# Antibody variants against a PRD domain-containing protein

The site on this PRD domain-containing protein from Enterobacterales posed a mixed chemical problem. Its helices displayed leucine, alanine and tyrosine close to several acidic side chains, so an antibody Fv had to cover nonpolar surface while accommodating charged groups that are costly to remove from water.

Target sequence: MEQRLQILASANLISAEVHQGMLKVVNKLEQQWGLVIRNSQGQMAITHMANALMRCARGEPVAAMDNELFSEVVESELFERLQMINNDLLSEFSIQIPESEKTYLLSNLYALHLAQAD

Starting Fv: VH: EVQLVQSGAEVKKPGSSVKVSCKASGYPLGKGKHSWVRQAPGQGLEWMGEIIPLFKTTYYAQKFQGRVTITADESTSTAYMELSSLRSEDTAVYYCARKDTLMPRTPDYWGQGTLVTVSS VL: NFMLTQPHSVSESPGKTVTISCTRSSGSIGSNYVQWYQQRPGSAPTTVIYRNSERPSGVPDRFSGSIDSSSNSASLTISGLKTEDEADYYCQSRDNELLTTVFGGGTKLTVL

The two are predicted to dock like this:
């Protein structure tokens, strides 16, 4: 996790601000929210969030996830929890995140929960 | 009333492939995750892998890595498991199952099972 | 990854109590919840215990589950045994590092 973030920062693929904030995100997910992230799904979620923050810093956000696909996330019993987690993670950054990118951020948090559920 | 209906029994030769289908009704295939579990005659349950259809993400048991492919077709509400390079040890009943991964409790929904016999 | 080891078979008389063990080979038994499944011949498995000790609706209270960190194991206890309890029983847990599901080898319960 932290080593991959360091590689991205050293390659100038993420800024120092995004790197520092993402280290705090890793800690929050494990220590505050109790998610198991030391696996392939956690690494993908962390890398995706770092890249999404860099896109938004450049003014190049992606279009929202398809509404039909995103409806599974919105209709889940987890949705309010996912929003609370996402808001807490994003609070580490001054970068403005449009709703279109939040559909993917929330979906990755949903996927983390699905991957570690029995 | 959720149902999982699997394709019929198959007899296969060693070295061939089998593709078992699992048609879901009573809920959207894209919700949750779908698992495949097999049981050889007189043996225990063996987890093969799963798919999260929303993300098309698959996880496979190490034993089956490279031989198993799990897919989902949301337009037909059907999940698939394909096992290649079949051997006699692959003779088993193959179950598909849907789990409520957010509430790990019953009811799990299980298909009726598909007998695959591998013989020369 | 880890294995879950169960005795191959257990037997006991009607009205008595039986305990089926499930020992985890590496890592802590408490790292993830343990589920227990009952499978009657010719049928798909059904859940009798989830989250170590919880019973789904419709499962009799004579079924109970526990974990023991000192032996690194889970246990399914069935009191007041009935002939309909004769079945195969499987424990199950999750490996969150590999994102795989692990079943125990299964235990055949005979009610004599």
């Amino acid at each position: 996790m932290e080593q991959r973030l360091q590689i991205l920062a050293s390659a100038n693929l993420i800024s120092a601000e995004v790197h520092q904030g993402m280290l705090k995100v890793v800690n929050k997910l494990e220590q505050q929210w109790g998610l198991v992230i030391r696996n392939s799904q956690g690494q993908m979620a962390i890398t995706h969030m770092a890249n999404a923050l860099m896109r938004c810093a450049r003014g190049e956000p992606v279009a929202a996830m398809d509404n039909e696909l995103f409806s599974e996330v919105v209709e889940s019993e987890l949705f309010e929890r996912l929003q609370m987690i996402n808001n807490d993670l994003l609070s580490e950054f001054s970068i403005q995140i449009p709703e279109s990118e939040k559909t993917y951020l929330l979906s990755n948090l949903y996927a983390l929960h699905l991957a570690q559920a029995d | 009333e959720v149902q999982l209906v699997q394709s019929g029994a198959e007899v296969k030769k060693p070295g061939s492939s089998v593709k078992v289908s699992c048609k879901a009704s009573g809920y959207p295939l894209g919700k949750g995750k779908h698992s495949w579990v097999r049981q050889a005659p007189g043996q225990g349950l063996e987890w093969m892998g799963e798919i999260i259809p929303l993300f098309k993400t698959t996880y496979y048991a190490q034993k089956f890595q490279g031989r198993v492919t799990i897919t989902a077709d949301e337009s037909t509400s059907t999940a698939y498991m394909e096992l290649s390079s079949l051997r006699s040890e692959d003779t088993a009943v193959y179950y598909c199952a849907r789990k409520d991964t957010l509430m790990p409790r019953t009811p799990d929904y299980w298909g009726q099972g598909t007998l695959v016999t591998v013989s020369s | 990854n880890f294995m879950l080891t169960q005795p191959h078979s257990v037997s006991e008389s009607p009205g008595k109590t039986v305990t089926i063990s499930c020992t985890r080979s590496s890592g802590s038994i408490g790292s993830n919840y343990v589920q227990w499944y009952q499978q009657r011949p010719g049928s798909a498995p059904t859940t009798v215990i989830y989250r170590n000790s919880e019973r789904p609706s419709g499962v009799p209270d004579r079924f109970s589950g526990s974990i023991d960190s000192s032996s690194n194991s889970a246990s399914l206890t069935i009191s007041g045994l009935k002939t309909e309890d004769e079945a195969d029983y499987y424990c199950q847990s999750r490996d969150n590092e590999l994102l795989t599901t692990v079943f125990g080898g299964g235990t055949k319960l005979t009610v004599l």

All structures and outcomes here came from computational prediction and assessment of the interface, not from measurement. Binder residues carry H: (heavy chain) or L: (light chain), target residues have no prefix, and numbering is sequential along each chain.

In the starting model, H:I52, H:L54 and H:F55 lay against the helices, H:K31 formed a salt bridge with E75, and H:K33 and L:R94 hydrogen-bonded to the target backbone between L114 and A117. Each candidate was compared with the parent sequence, meaning the best design at that point.

## 1. H:M103R

Computed against the starting sequence, H:M103R was positive for binding and was kept. The CDR-H3 methionine had only grazed E77, whereas arginine rested against it. Charge complementarity plausibly helped, although no salt bridge appeared. Nearby, H:T101 gained contact with L114, while H:L102 lost Y110 and L114.

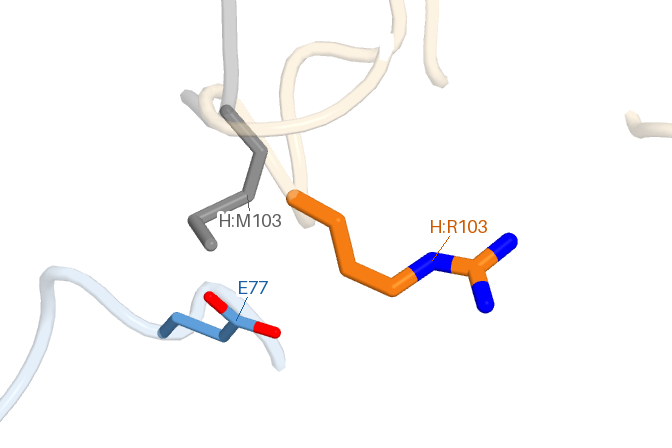
H:M103R beside target E77, with the old binder laid onto the new pose (old side chain gray, new orange, target blue). Each close-up shows one of several predicted models, with close polar atoms joined by dashes; the text follows the consensus of the predictions, so the two can differ.

## 2. H:L54R

With H:L54R introduced into CDR-H2, binding was predicted to weaken, so leucine stayed. It had lain against E72 and Y110. Arginine touched L69 and E72, salt-bridged to E72 and hydrogen-bonded to the E68 backbone, but gave up Y110. The polar gains apparently did not repay the lost nonpolar packing.

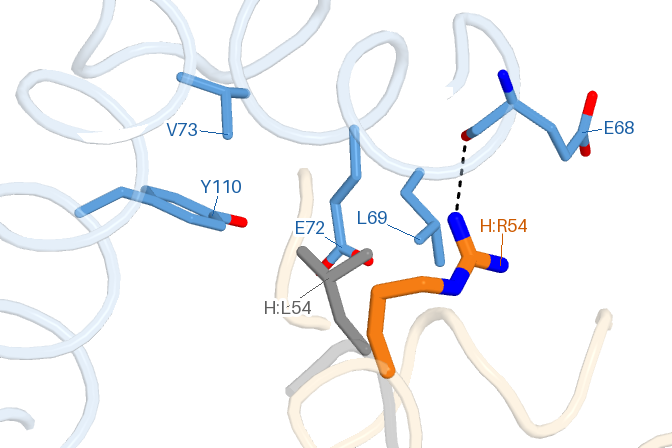
H:L54R with target E68, L69, E72 and Y110.

## 3. H:F55Y

H:F55Y left the Fv an about equally good binder in the model and was not adopted. Both rings at this CDR-H2 position contacted S107, Y110 and A111. The added hydroxyl bonded to the side chain and backbone of S107, perhaps only recovering the cost of its own desolvation.

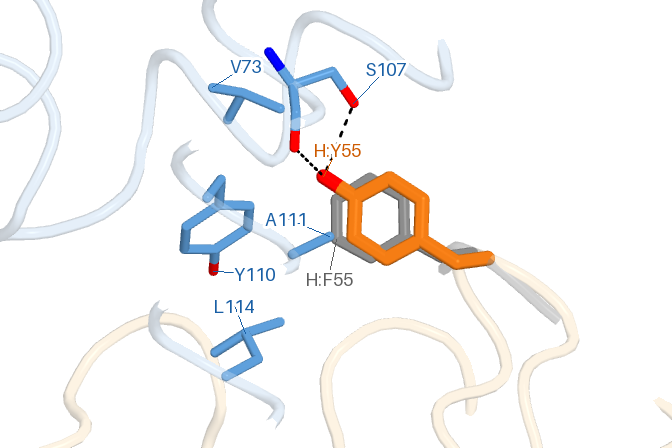
H:F55Y with target S107, Y110 and A111.

## 4. H:K33F

The H:K33F candidate's predicted affinity appeared far lower than that of the parent sequence, and it was dropped. The CDR-H1 lysine had hydrogen-bonded to the L114 backbone, which a phenyl ring cannot do. The variant could not be placed reliably on the target, so that explanation remained an inference.

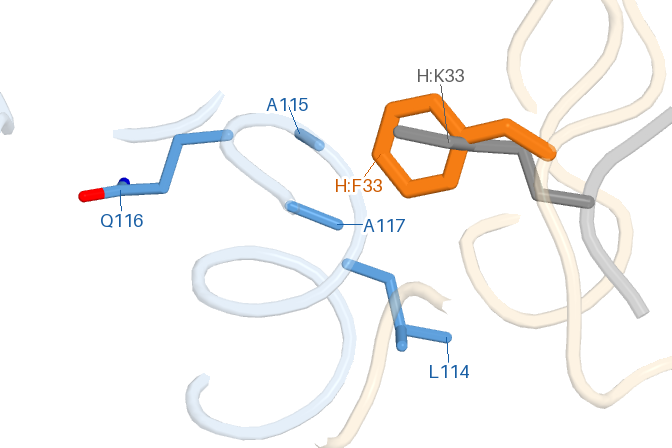
H:K33F laid onto the earlier design's pose, beside target L114 through A117.

## 5. L:L99I

In the computed comparison, L:L99I was negative for binding and was discarded. Leucine and isoleucine both met N39 and A115 from CDR-L3, so the contacts did not explain the loss.

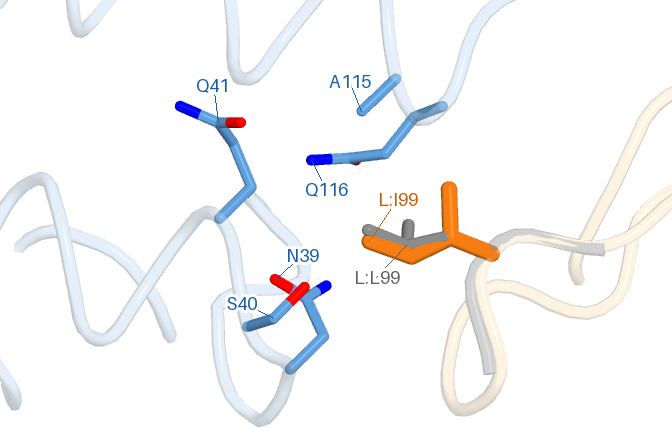
L:L99I with target N39, Q41 and A115.

## 6. H:G30R

When H:G30R was introduced, modelled binding improved, and the mutation joined the parent sequence. Glycine in CDR-H1 had scarcely reached E72. Arginine lay against it and formed a salt bridge. Unlike H:L54R, this added charge without sacrificing a packing side chain, which may explain the difference.

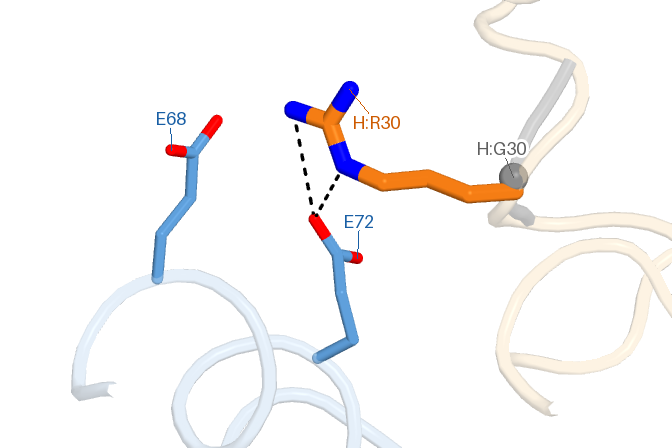
H:G30R with target E68 and E72.

## 7. L:Y33R

L:Y33R left predicted binding about the same, and tyrosine was retained. Either residue contacted D118 from CDR-L1, and arginine formed no salt bridge. Simply placing a positive charge near an acid seemed insufficient.

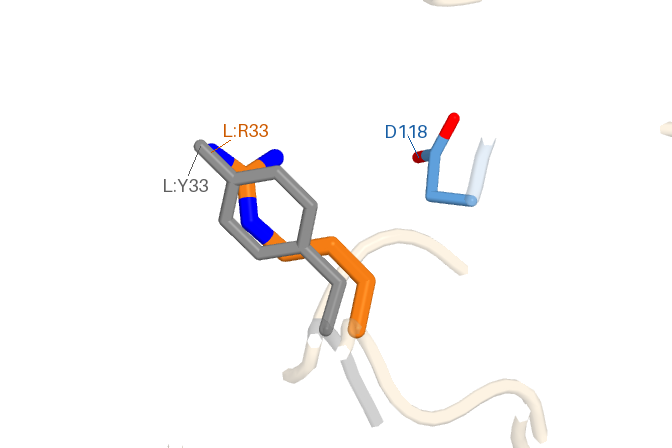
L:Y33R beside target D118.

## 8. H:P104V and L:R94V

Modelled affinity with H:P104V and L:R94V was far below that of the parent sequence, and neither was kept. The CDR-H3 proline had touched E77, and the CDR-L3 arginine had hydrogen-bonded to the A115 backbone. No trustworthy bound arrangement emerged for the candidate. Lost loop rigidity, a lost hydrogen bond or both could have been responsible.

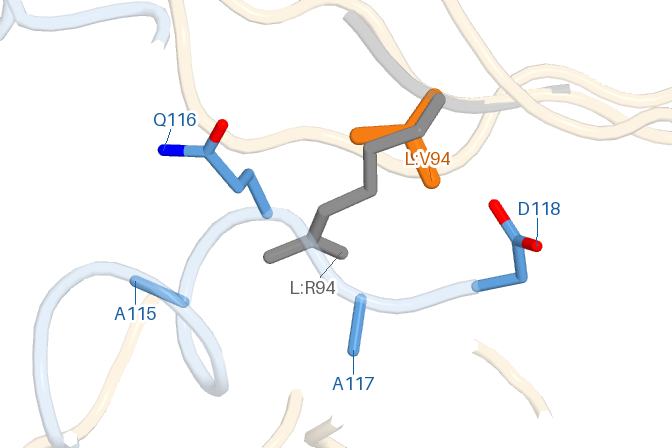
L:R94V laid onto the earlier design's pose, beside target A115 through D118.

## 9. H:L102I

Computed against the parent sequence, H:L102I favored binding and was carried forward. Both isomers in CDR-H3 contacted E75 and S76 and made a backbone-to-backbone hydrogen bond with E77. The unchanged contacts offered no explanation, though isoleucine's branching near the backbone might have steadied the loop.

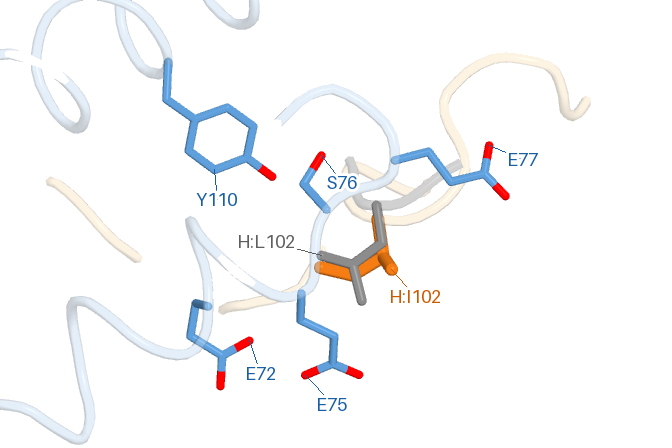
H:L102I with target E75, S76 and E77.

## 10. L:T101H

Introducing L:T101H was predicted to weaken binding, so threonine remained in CDR-L3. It had brushed D118, whereas histidine found no lasting partner. Elsewhere, H:K31 gained a salt bridge with E72 and H:K33 gained contact with L114. The bulkier ring may have fitted poorly, but the contacts did not clearly account for the result.

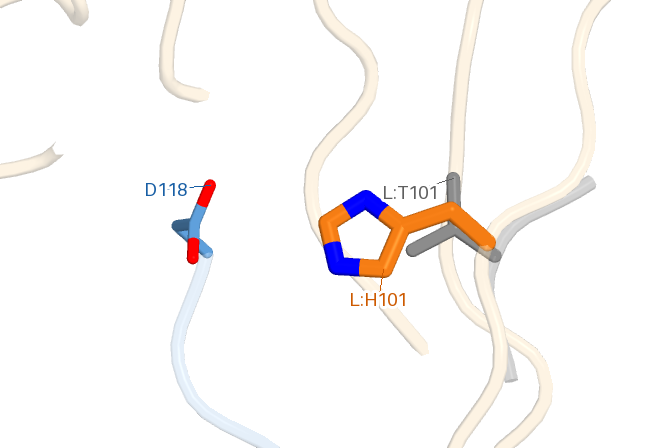
L:T101H with target D118.

## 11. L:N96Y

L:N96Y left the Fv a comparable binder by prediction and was set aside. Like asparagine, tyrosine at this CDR-L3 position touched V36 and Q116 and bonded to N39 through its own backbone. L:Q35 also gained contact with D118. The larger side chain seemed to add little.

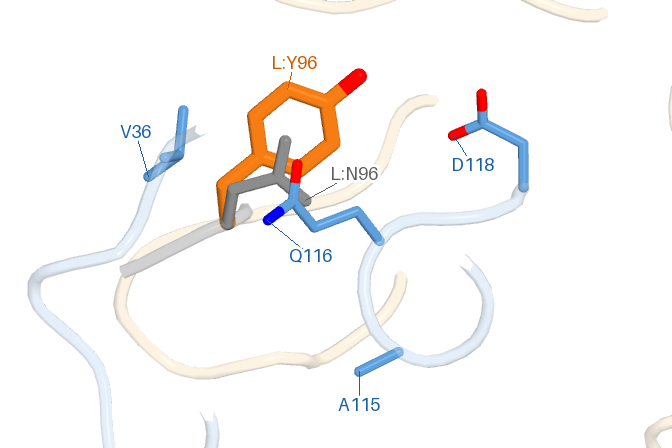
L:N96Y with target V36, Q116 and D118.

## 12. H:F55Q

The H:F55Q candidate's computed affinity was lower than that of the parent sequence, so phenylalanine stayed. Glutamine traded the ring's packing against S107, Y110 and A111 for a hydrogen bond to N108. H:P53 picked up E72 and L114, and H:K99 reached D118, while H:R30 and H:L54 lost packing with E72. Given that tyrosine was tolerated, this patch appeared to prefer an aromatic ring.

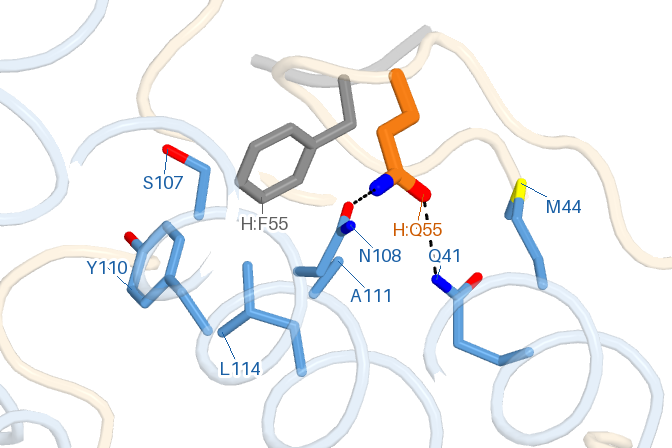
H:F55Q with target S107, N108, Y110 and A111.

## 13. H:Y59W and H:T101V

Computed together, H:Y59W and H:T101V were strongly negative for binding, and both were dropped. In CDR-H2, tryptophan touched Q41 and A115 but lacked tyrosine's hydrogen bond to Q41. In CDR-H3, valine still met L114, but the bonds from threonine's backbone to S76 and Y110 disappeared. H:I102 lost packing with E75 and S76, and H:P104 with L78, while L:Q35 gained D118. This suggested a shifted CDR-H3, though neither mutation could be blamed alone.

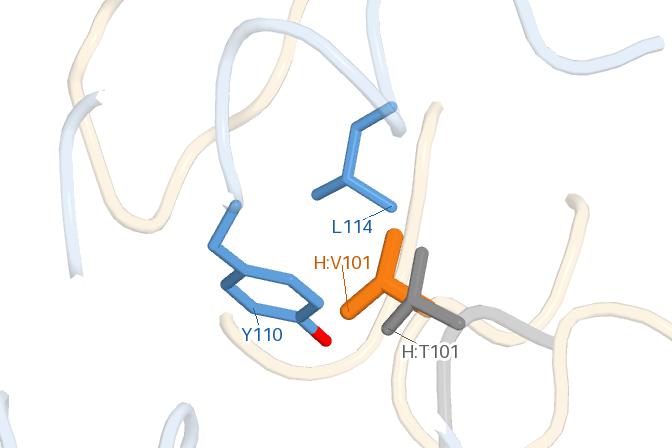
H:T101V with target Y110 and L114.

## 14. H:K31R and L:N96G

With H:K31R and L:N96G introduced, predicted binding improved, and both entered the parent sequence. In CDR-H1, arginine kept lysine's contact with E72 but moved the salt bridge from E75 to E72. Glycine surrendered V36 and Q116 while preserving the backbone bond to N39, as tyrosine had preserved it. The gain could have come from the new charge pairing, from added backbone freedom or from both.

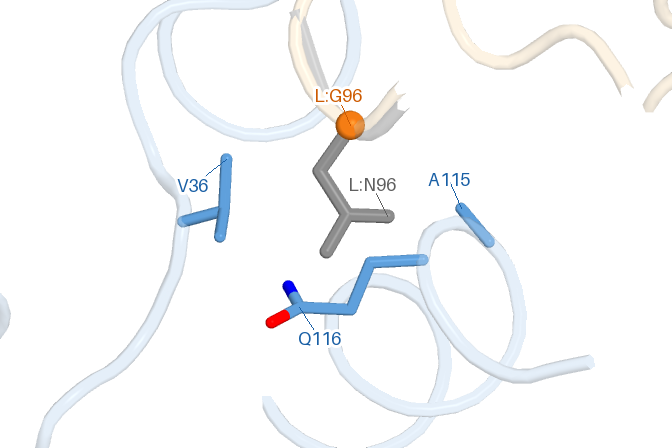
L:N96G with target V36, A115 and Q116.

## 15. H:T101S

H:T101S left a weaker predicted binder and was not kept. Threonine had rested against L114 and bonded to Y110 through its backbone, whereas serine held no consistent contact. H:I102 also lost its E75 packing and its backbone bond with E77, and H:P104 lost L78. Threonine's methyl group probably helped seat the loop. Its hydroxyl may have mattered too, but valine was tested only alongside another mutation.

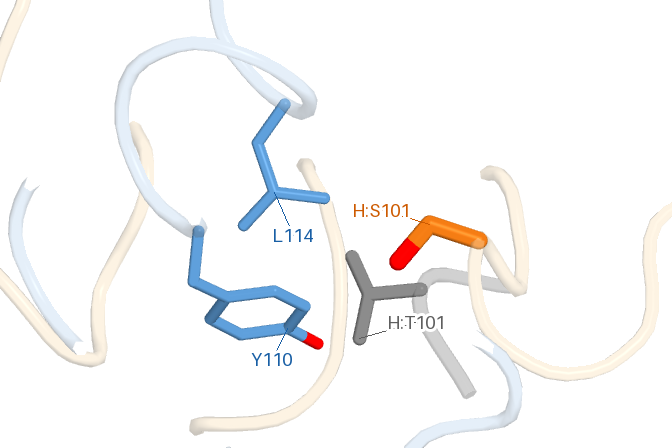
H:T101S with target Y110 and L114.

## The best design and what the target favored

Candidate 14 was the best overall, carrying H:G30R, H:K31R, H:L102I, H:M103R and L:N96G. It was predicted to bind far better than the starting Fv, and its interface was modelled with confidence.

Final Fv: VH: EVQLVQSGAEVKKPGSSVKVSCKASGYPLRRGKHSWVRQAPGQGLEWMGEIIPLFKTTYYAQKFQGRVTITADESTSTAYMELSSLRSEDTAVYYCARKDTIRPRTPDYWGQGTLVTVSS VL: NFMLTQPHSVSESPGKTVTISCTRSSGSIGSNYVQWYQQRPGSAPTTVIYRNSERPSGVPDRFSGSIDSSSNSASLTISGLKTEDEADYYCQSRDGELLTTVFGGGTKLTVL

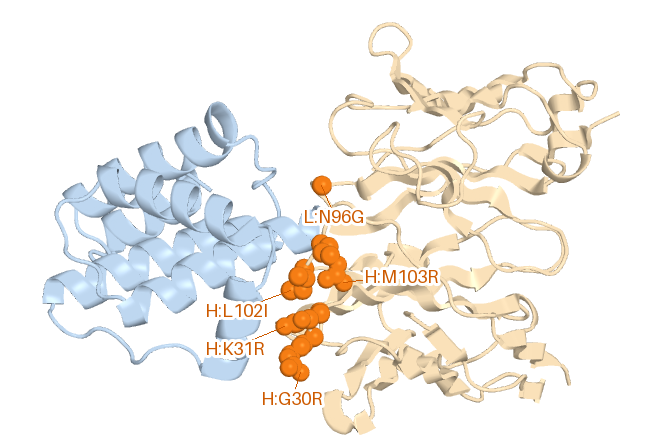
The whole final complex, with the target pale blue, the binder pale orange and side chains that differ from the start as orange spheres.

Along the acidic stretch, the predictions favored arginine: H:R30 and H:R31 paired with E72, and H:R103 lay against E77, although H:R31 was never tested alone. On the nonpolar helical surface, they favored leucine at H:54 and an aromatic ring at H:55, with H:I52 covering L114. CDR-H3 did best with threonine at H:101 and isoleucine at H:102. In the light chain, leucine was preferred at L:99 and threonine at L:101, while L:96 accepted very different residues, all of which kept the backbone bond to N39.

The predictions also favored retaining H:K33, which hydrogen-bonded to the target backbone. Evidence from paired mutations suggested similar caution with L:R94, H:P104 and H:Y59. The changes to avoid were those that traded established nonpolar packing for polar contacts, removed a donor to the target backbone or loosened CDR-H3 from the stretch between E75 and L78.